Mutations in a nanobody designed against a Nitrososphaerota superoxide dismutase

Target, superoxide dismutase (possibly a single domain of the protein): MSGEFHPQYISSILSDLSTIPESVRNDVAFFGGGFENHKLFWETMTPKNDGNPGGKLGDSIDVYFDNFENFKKIFSNKAMSIEGSGWCWLVFNQTFNKIEMVITSNQDSPWSIRKIPLLGLDMWEHAYYLKYNNKKSDYIISWWNVVNWDYVENRFSELSD

Starting nanobody: QVQLVESGGGLVQAGGSLRLSCAASGFTLSNSNVWWYRQAPGKEREWVAAIYAIGGRTWYADSVKGRFTISRDNAKNTVYLQMNSLKPEDTAVYYCNVITFSREIGISQYWGQGTQVTVSA

Predicted structure:
């Protein structure tokens, strides 16, 4: 009955693009990455932002970024630094068992660099149409207000043991 | 100029059905997450159902799962909540909430004014 994608299925493909025929690899990376990136982007939004991340994620943010406000500052500055089209990410690095921030170009997925995406911010220019820096920063501020920290925390907790 | 309008509420006997509509103007629902919430007198607003922009996946609160169905008609720029097998405890004002994405204003959140659903025993 189901003819639809499974998220695990696409992430597996993105994790090992070398197994995809070279003639279609770029298209798979672009459309597969775009789907996975946007899916996480929308699934991490909530009308009832509950403030700060807690639990294991909150603890990890404190360890690696000092506190949540500093985390937001560093993330926002990294997102602002993107030229052209790309994404800014909070990821889990399984090799070192730690959270990290990374940038990807175009629709490239963190899965393809062996990082598990936890939270992503779409920084494609058409997403916010930059004529003035104020619109880009206003976009980022607006996004912080809708991040679903319970979702991100649960996702991190399932990975971090 | 941006507006969400709920409609379709009313009085219905237990076991009956209603279909609520959330119609948007000033932006497109195809690029939007849409939630239904409800608020009974003297109670906090509670989540009921969701439909996400990407993939069209739907989610339901346990109290309505199997009885309510959320759907989207992009051509009419409208989201529906089909409510079947209604119970007196479903009596509430039902609100739609939208988080939408526009390059002109970034991420924006809107609430409708609500529509009353009353289920009589």
């Amino acid at each position: 009955m189901s003819g639809e994608f499974h998220p695990q299925y696409i992430s597996s493909i993105l994790s090992d693009l070398s197994t995809i025929p070279e003639s279609v690899r770029n298209d798979v990376a672009f459309f597969g990455g775009g789907f996975e990136n946007h899916k996480l982007f929308w699934e991490t939004m909530t009308p009832k932002n509950d403030g700060n991340p807690g639990g294991k994620l909150g603890d990890s943010i404190d360890v690696y970024f000092d506190n949540f406000e500093n985390f937001k500052k560093i993330f926002s500055n990294k997102a602002m630094s993107i030229e052209g089209s790309g994404w800014c990410w909070l990821v889990f690095n399984q090799t070192f068992n730690k959270i990290e921030m990374v940038i990807t170009s175009n629709q490239d997925s963190p899965w393809s660099i062996r990082k598990i995406p936890l939270l992503g911010l779409d920084m494609w220019e058409h997403a916010y149409y930059l004529k003035y820096n104020n619109k880009k920063s206003d976009y980022i501020i607006s996004w912080w207000n809708v991040v679903n920290w319970d979702y991100v925390e649960n996702r991190f907790s399932e990975l971090s043991d | 100029q941006v507006q969400l309008v709920e409609s379709g509420g009313g009085l219905v006997q237990a076991g009956g059905s209603l279909r609520l509509s959330c119609a948007a103007s000033g932006f497109t629902l195809s690029n939007s997450n849409v939630w239904w919430y409800r608020q009974a007198p003297g109670k906090e607003r509670e989540w009921v159902a969701a439909i996400y922009a990407i993939g069209g996946r739907t989610w339901y609160a346990d109290s309505v799962k199997g009885r309510f169905t959320i759907s989207r008609d992009n051509a009419k720029n409208t989201v529906y909540l089909q409510m079947n097998s209604l119970k007196p405890e479903d009596t509430a004002v039902y609100y739609c909430n939208v988080i939408t994405f526009s390059r002109e204003i970034g991420i924006s959140q809107y609430w409708g004014q609500g529509t009353q659903v009353t289920v009589s025993a």

The site comprised target helical residues from Phe35 to Glu43, the following loop with Met45, Thr46 and Pro47, and further helical residues including Ala127, Tyr139, Trp143 and Val146. The starting nanobody met this largely hydrophobic surface with all three complementarity-determining regions (CDRs) and framework Tyr37. Residues are numbered sequentially along each chain, not by an antibody scheme.

All structures and binding effects reported here were computed, and none was measured. Each round tested a nanobody mutation against the working design, the best sequence up to that point.

Round 1. N33Q, in CDR1, appeared to leave predicted affinity for the target lower. Asn33 had lain against target Trp42 and hydrogen-bonded to its backbone, whereas the glutamine variant could not be placed reliably. Glutamine keeps the amide but adds a methylene, which may have carried it past its backbone partner. Asn33 was retained.

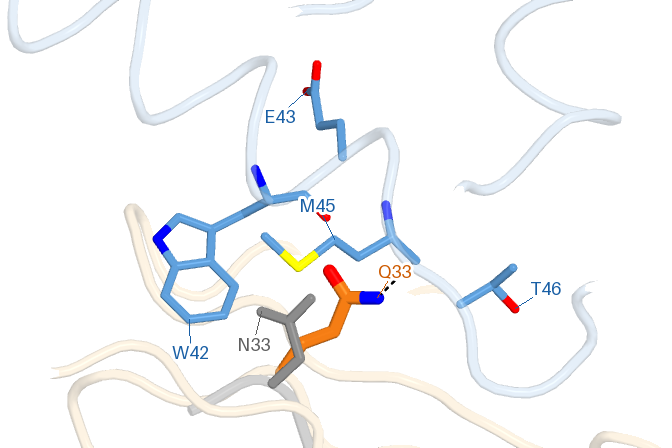
N33Q beside target Trp42, Glu43, Met45 and Thr46, with the old side chain in gray, the new one in orange and target residues in blue. Only one of the repeated predictions is pictured each time, with dashes for its possible hydrogen bonds; the description keeps to bonds found in a majority of the models.

Round 2. After I99W, in CDR3, the modelled interface was plausibly less stable. Ile99 had nestled among target Met45, Thr46, Pro47 and Val146, and with tryptophan no dependable binding geometry emerged. The rigid indole was probably too large for that space. Isoleucine stayed.

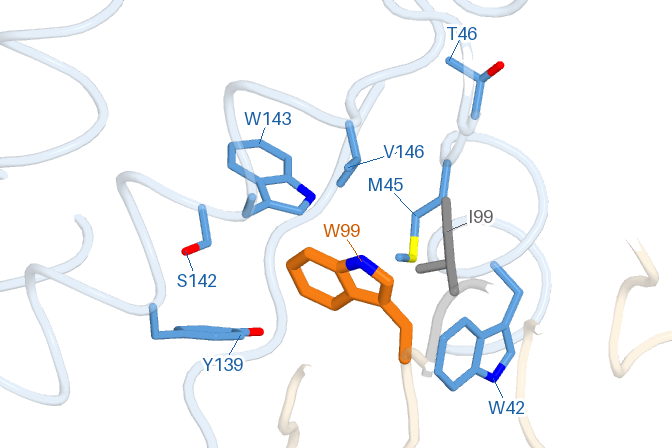
I99W with target Trp42, Met45, Thr46, Tyr139, Trp143 and Val146.

Round 3. F101Y, in CDR3, had essentially no expected effect on affinity. Phe101 had contacted target Trp42, Ala127 and Tyr139. Tyrosine kept both aromatic neighbours and exchanged Ala127 for Glu125, so the added hydroxyl seemed to be accommodated without benefit. The mutation was not adopted.

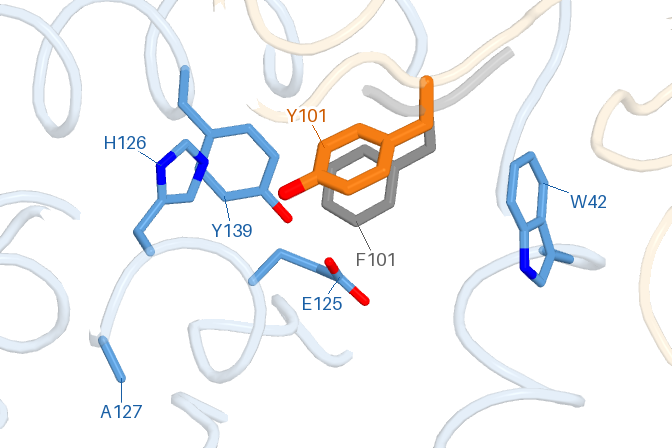
F101Y with target Trp42, Glu125, Ala127 and Tyr139.

Round 4. With W35F, in CDR1, the complex seemed more tightly bound in the prediction. Trp35 had covered target Met45, Thr46 and Pro47. Phenylalanine touched only Thr46 and Pro47, but nanobody Asn33 gained a hydrogen bond to the Met45 backbone. The smaller ring may have let CDR1 settle closer while keeping a nonpolar face against the proline. This variant became the working design.

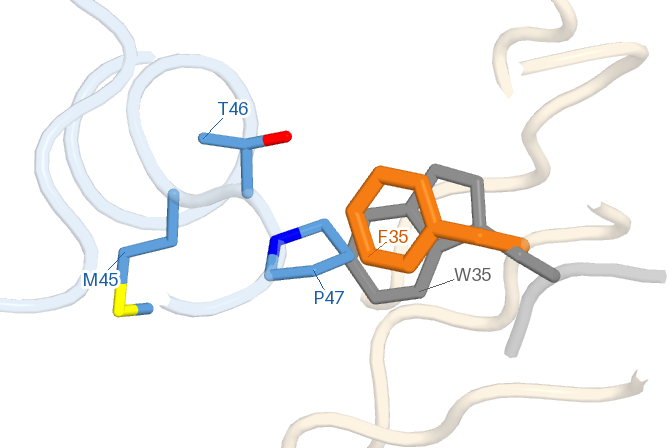
W35F with target Met45, Thr46 and Pro47.

Round 5. Predicted binding went down with N97M, at the base of CDR3. Methionine rested on target Pro47, as asparagine had, but nanobody Ile99 lost its contact with target Val146. The longer side chain may have displaced its neighbour without finding a new partner of its own. Asn97 was kept.

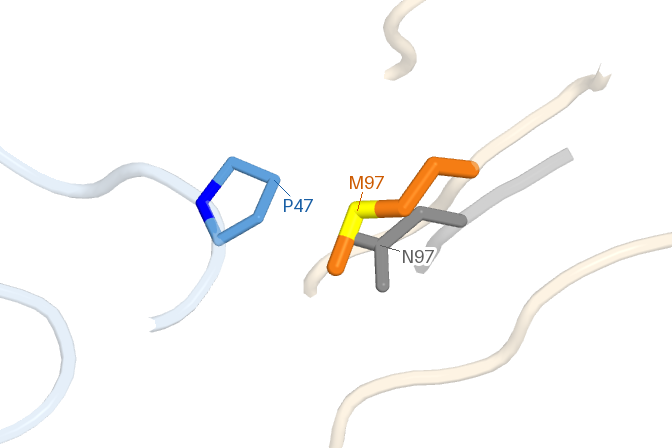
N97M with target Pro47.

Round 6. N33D, in CDR1, appeared to leave computed affinity much lower. Asn33 had been hydrogen-bonded to the backbone of both Trp42 and Met45 of the target, and the aspartate variant had no trustworthy placement. Aspartate matches asparagine in size but is charged and cannot donate hydrogen bonds to backbone carbonyls. Together with round 1, this suggested that both length and the neutral amide mattered. The mutation was discarded.

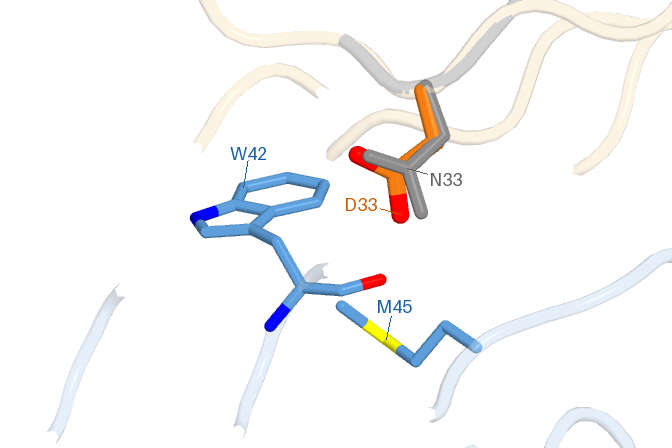
N33D laid onto the earlier design's pose, with target Trp42 and Met45.

Round 7. The predicted interface after R57T, in CDR2, was plausibly about as stable as before. Arg57, at the backbone of target Phe5 in the starting model, by now formed a salt bridge with target Glu43 while lying near the like-charged Lys39. Threonine only grazed these two residues. Removing an attraction and a repulsion together may have roughly cancelled out. Arginine remained.

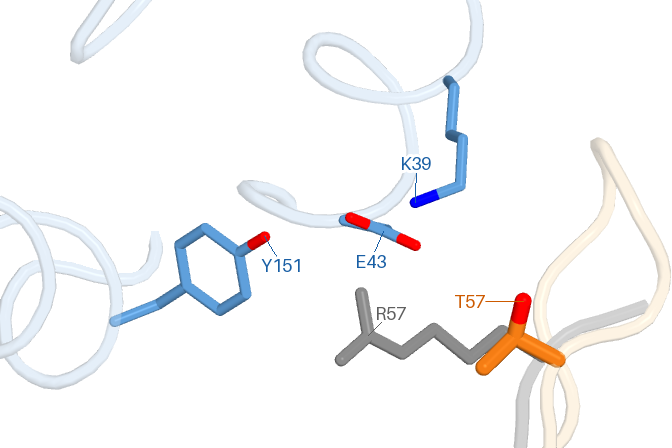
R57T with target Lys39, Glu43 and Tyr151.

Round 8. The expected effect of T100K, in CDR3, on affinity was strongly detrimental. Thr100 had made only marginal contact with target Trp42, yet the lysine variant could not be positioned with confidence. So little contact did not explain the loss, although a long, charged side chain might have disturbed the loop between nanobody Ile99 and Phe101. Threonine was retained.

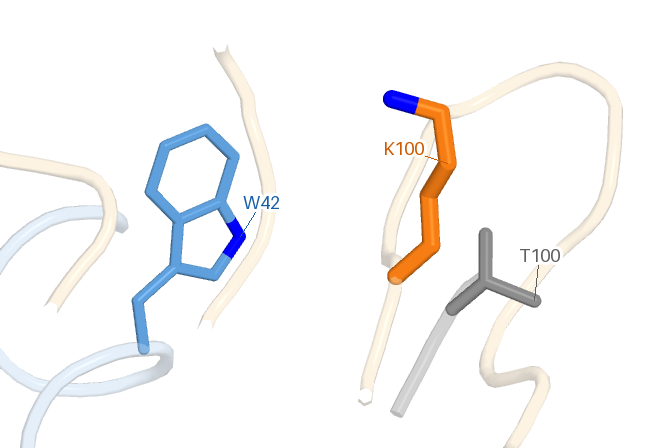
T100K with target Trp42.

Round 9. With N31H, in CDR1, the modelled complex seemed about as tightly bound. Asparagine and histidine each only brushed target Trp42. The position was presumably too peripheral for the imidazole ring to add anything, and the working design was unchanged.

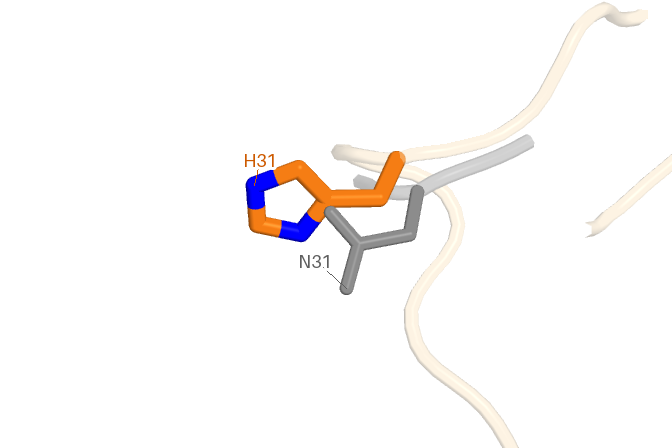
N31H, with no target residue close enough to be drawn.

Round 10. Computed binding went down sharply with Y52L, in CDR2. Tyr52 had leaned on target Glu43, whereas the leucine variant yielded no credible arrangement on the target. That contact alone did not account for so large a loss. Leucine's branched shape may have suited the local CDR2 conformation poorly. Tyrosine stayed.

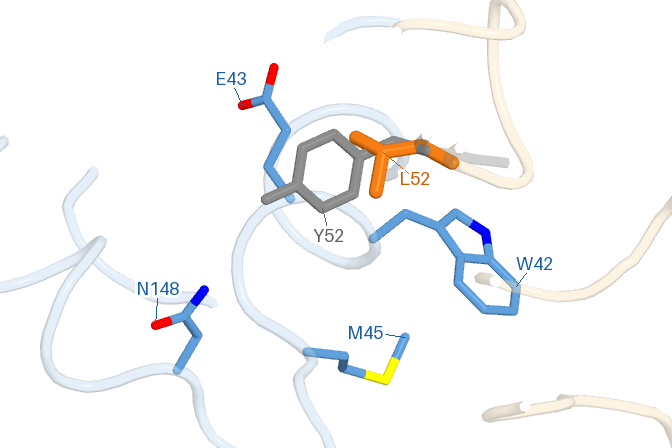
Y52L with target Trp42, Glu43, Met45 and Asn148.

Round 11. F35D, in CDR1, appeared to leave predicted affinity far lower. Nanobody Phe35 had sat against target Thr46 and Pro47, and with aspartate the binding mode became uncertain. A short carboxylate offers little nonpolar surface to a proline and is costly to bury, which would explain why either aromatic residue had fared better. Phenylalanine was kept.

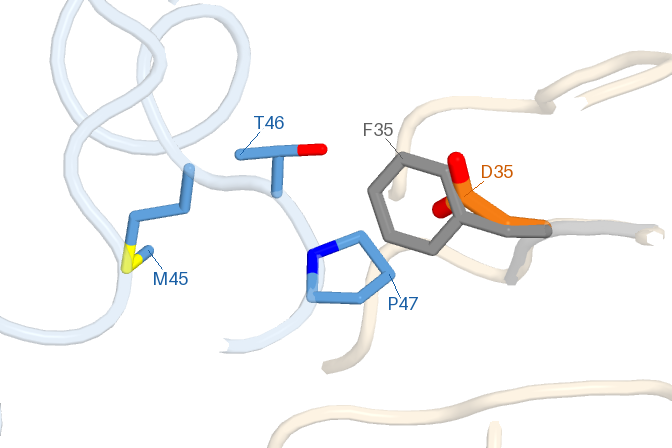
F35D laid onto the earlier design's pose, with target Met45, Thr46 and Pro47.

Round 12. After F101I, in CDR3, the modelled interface was plausibly more stable. Phe101 had by then been touching target Phe41, Trp42, Ala127 and Tyr139, of which isoleucine kept only Phe41 and Trp42. The gain therefore did not come from wider contact. A compact aliphatic side chain may have fitted against these target rings with less crowding than phenylalanine or tyrosine. The mutation joined W35F in the working design.

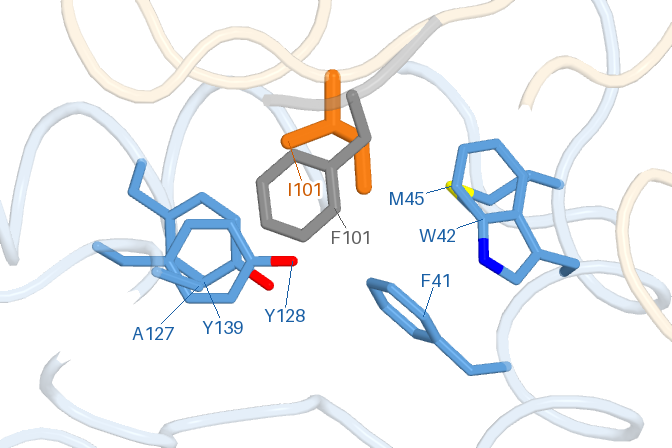
F101I with target Phe41, Trp42, Ala127 and Tyr139.

Round 13. The expected effect of I107L, in CDR3, on affinity was beneficial. Leucine met the same target residues as isoleucine, namely Tyr139, Ser142, Trp143 and Val146, while nanobody Ile101 gained a contact with target Ala127. Moving the branch point outward preserved hydrophobicity and may have seated CDR3 better along this helix. The mutation was carried forward.

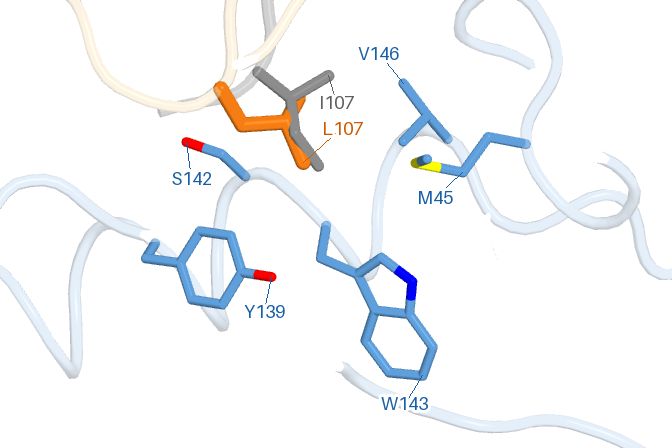
I107L with target Tyr139, Ser142, Trp143 and Val146.

Round 14. With R103P, in CDR3, the complex seemed roughly as tightly bound in the prediction. Arg103 had scarcely reached target Tyr129. Proline lay against target Leu130 and formed a backbone-to-backbone hydrogen bond with target Lys131, but nanobody Ile101 lost its contact with Ala127. The gains at one point of the loop may have been offset at the other. Arginine was retained.

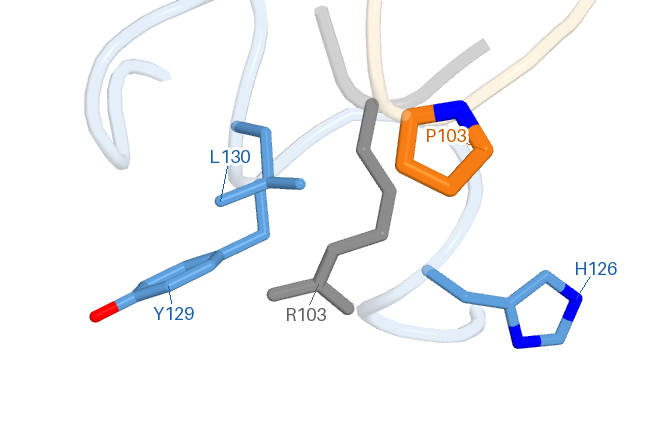
R103P with target His126, Tyr129 and Leu130.

Round 15. Predicted binding stayed about level with Y52P, in CDR2. Proline preserved tyrosine's contact with target Glu43, which nanobody Trp59 now also touched. Nanobody Arg57 lost both its salt bridge to Glu43 and its unfavourable proximity to target Lys39. An aromatic ring was thus apparently dispensable at position 52, though the contacts left unclear why proline was tolerated and leucine was not. The mutation was not adopted.

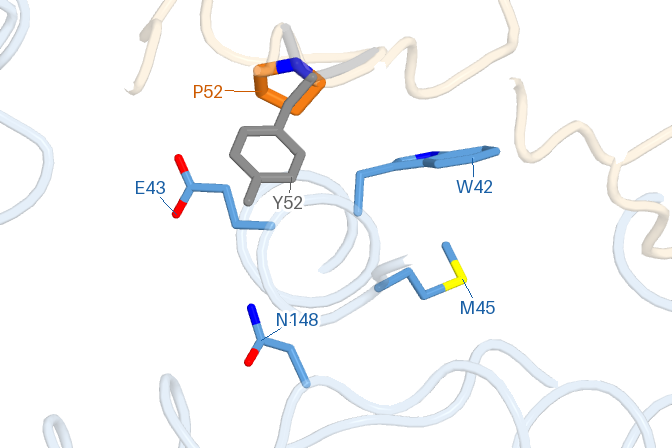
Y52P with target Trp42, Glu43, Met45 and Asn148.

The best design overall was that of round 13, carrying W35F, F101I and I107L. It was predicted to bind far better than the starting nanobody, and its interface was modelled with confidence.

Final nanobody: QVQLVESGGGLVQAGGSLRLSCAASGFTLSNSNVFWYRQAPGKEREWVAAIYAIGGRTWYADSVKGRFTISRDNAKNTVYLQMNSLKPEDTAVYYCNVITISREIGLSQYWGQGTQVTVSA

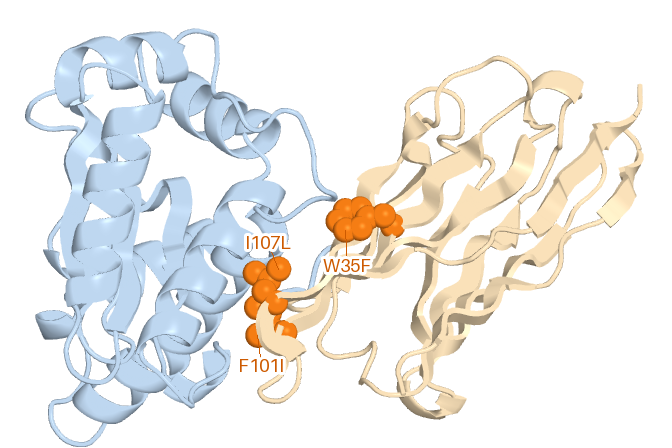
The final complex, with the target in pale blue, the nanobody in pale orange and the side chains that differ from the start as orange spheres.

For this target, the predictions favoured closely fitting, uncharged side chains at the centre of the interface. Target Trp42 was surrounded by nanobody Asn33, Ala53, Ile54 and Ile101, and position 33 was best served by a short amide able to hydrogen-bond to the backbone of Trp42 and Met45. The target loop around Pro47 suited a modest aromatic ring at nanobody position 35, isoleucine at 99 and asparagine at 97, with nanobody Tyr37 and Gln109 alongside. Medium-sized aliphatic residues did best on the remaining hydrophobic surface: isoleucine at 101 against target Phe41, Trp42 and Ala127, and leucine at 107 against target Tyr139, Trp143 and Val146.

The substitutions tried at nanobody positions 31, 57 and 103 made little predicted difference, and position 52 accepted tyrosine or proline. The predictions favoured avoiding longer or bulkier side chains at 33, 97 and 99, leucine at 52 and, above all, aspartate at 33 or 35 and lysine at 100.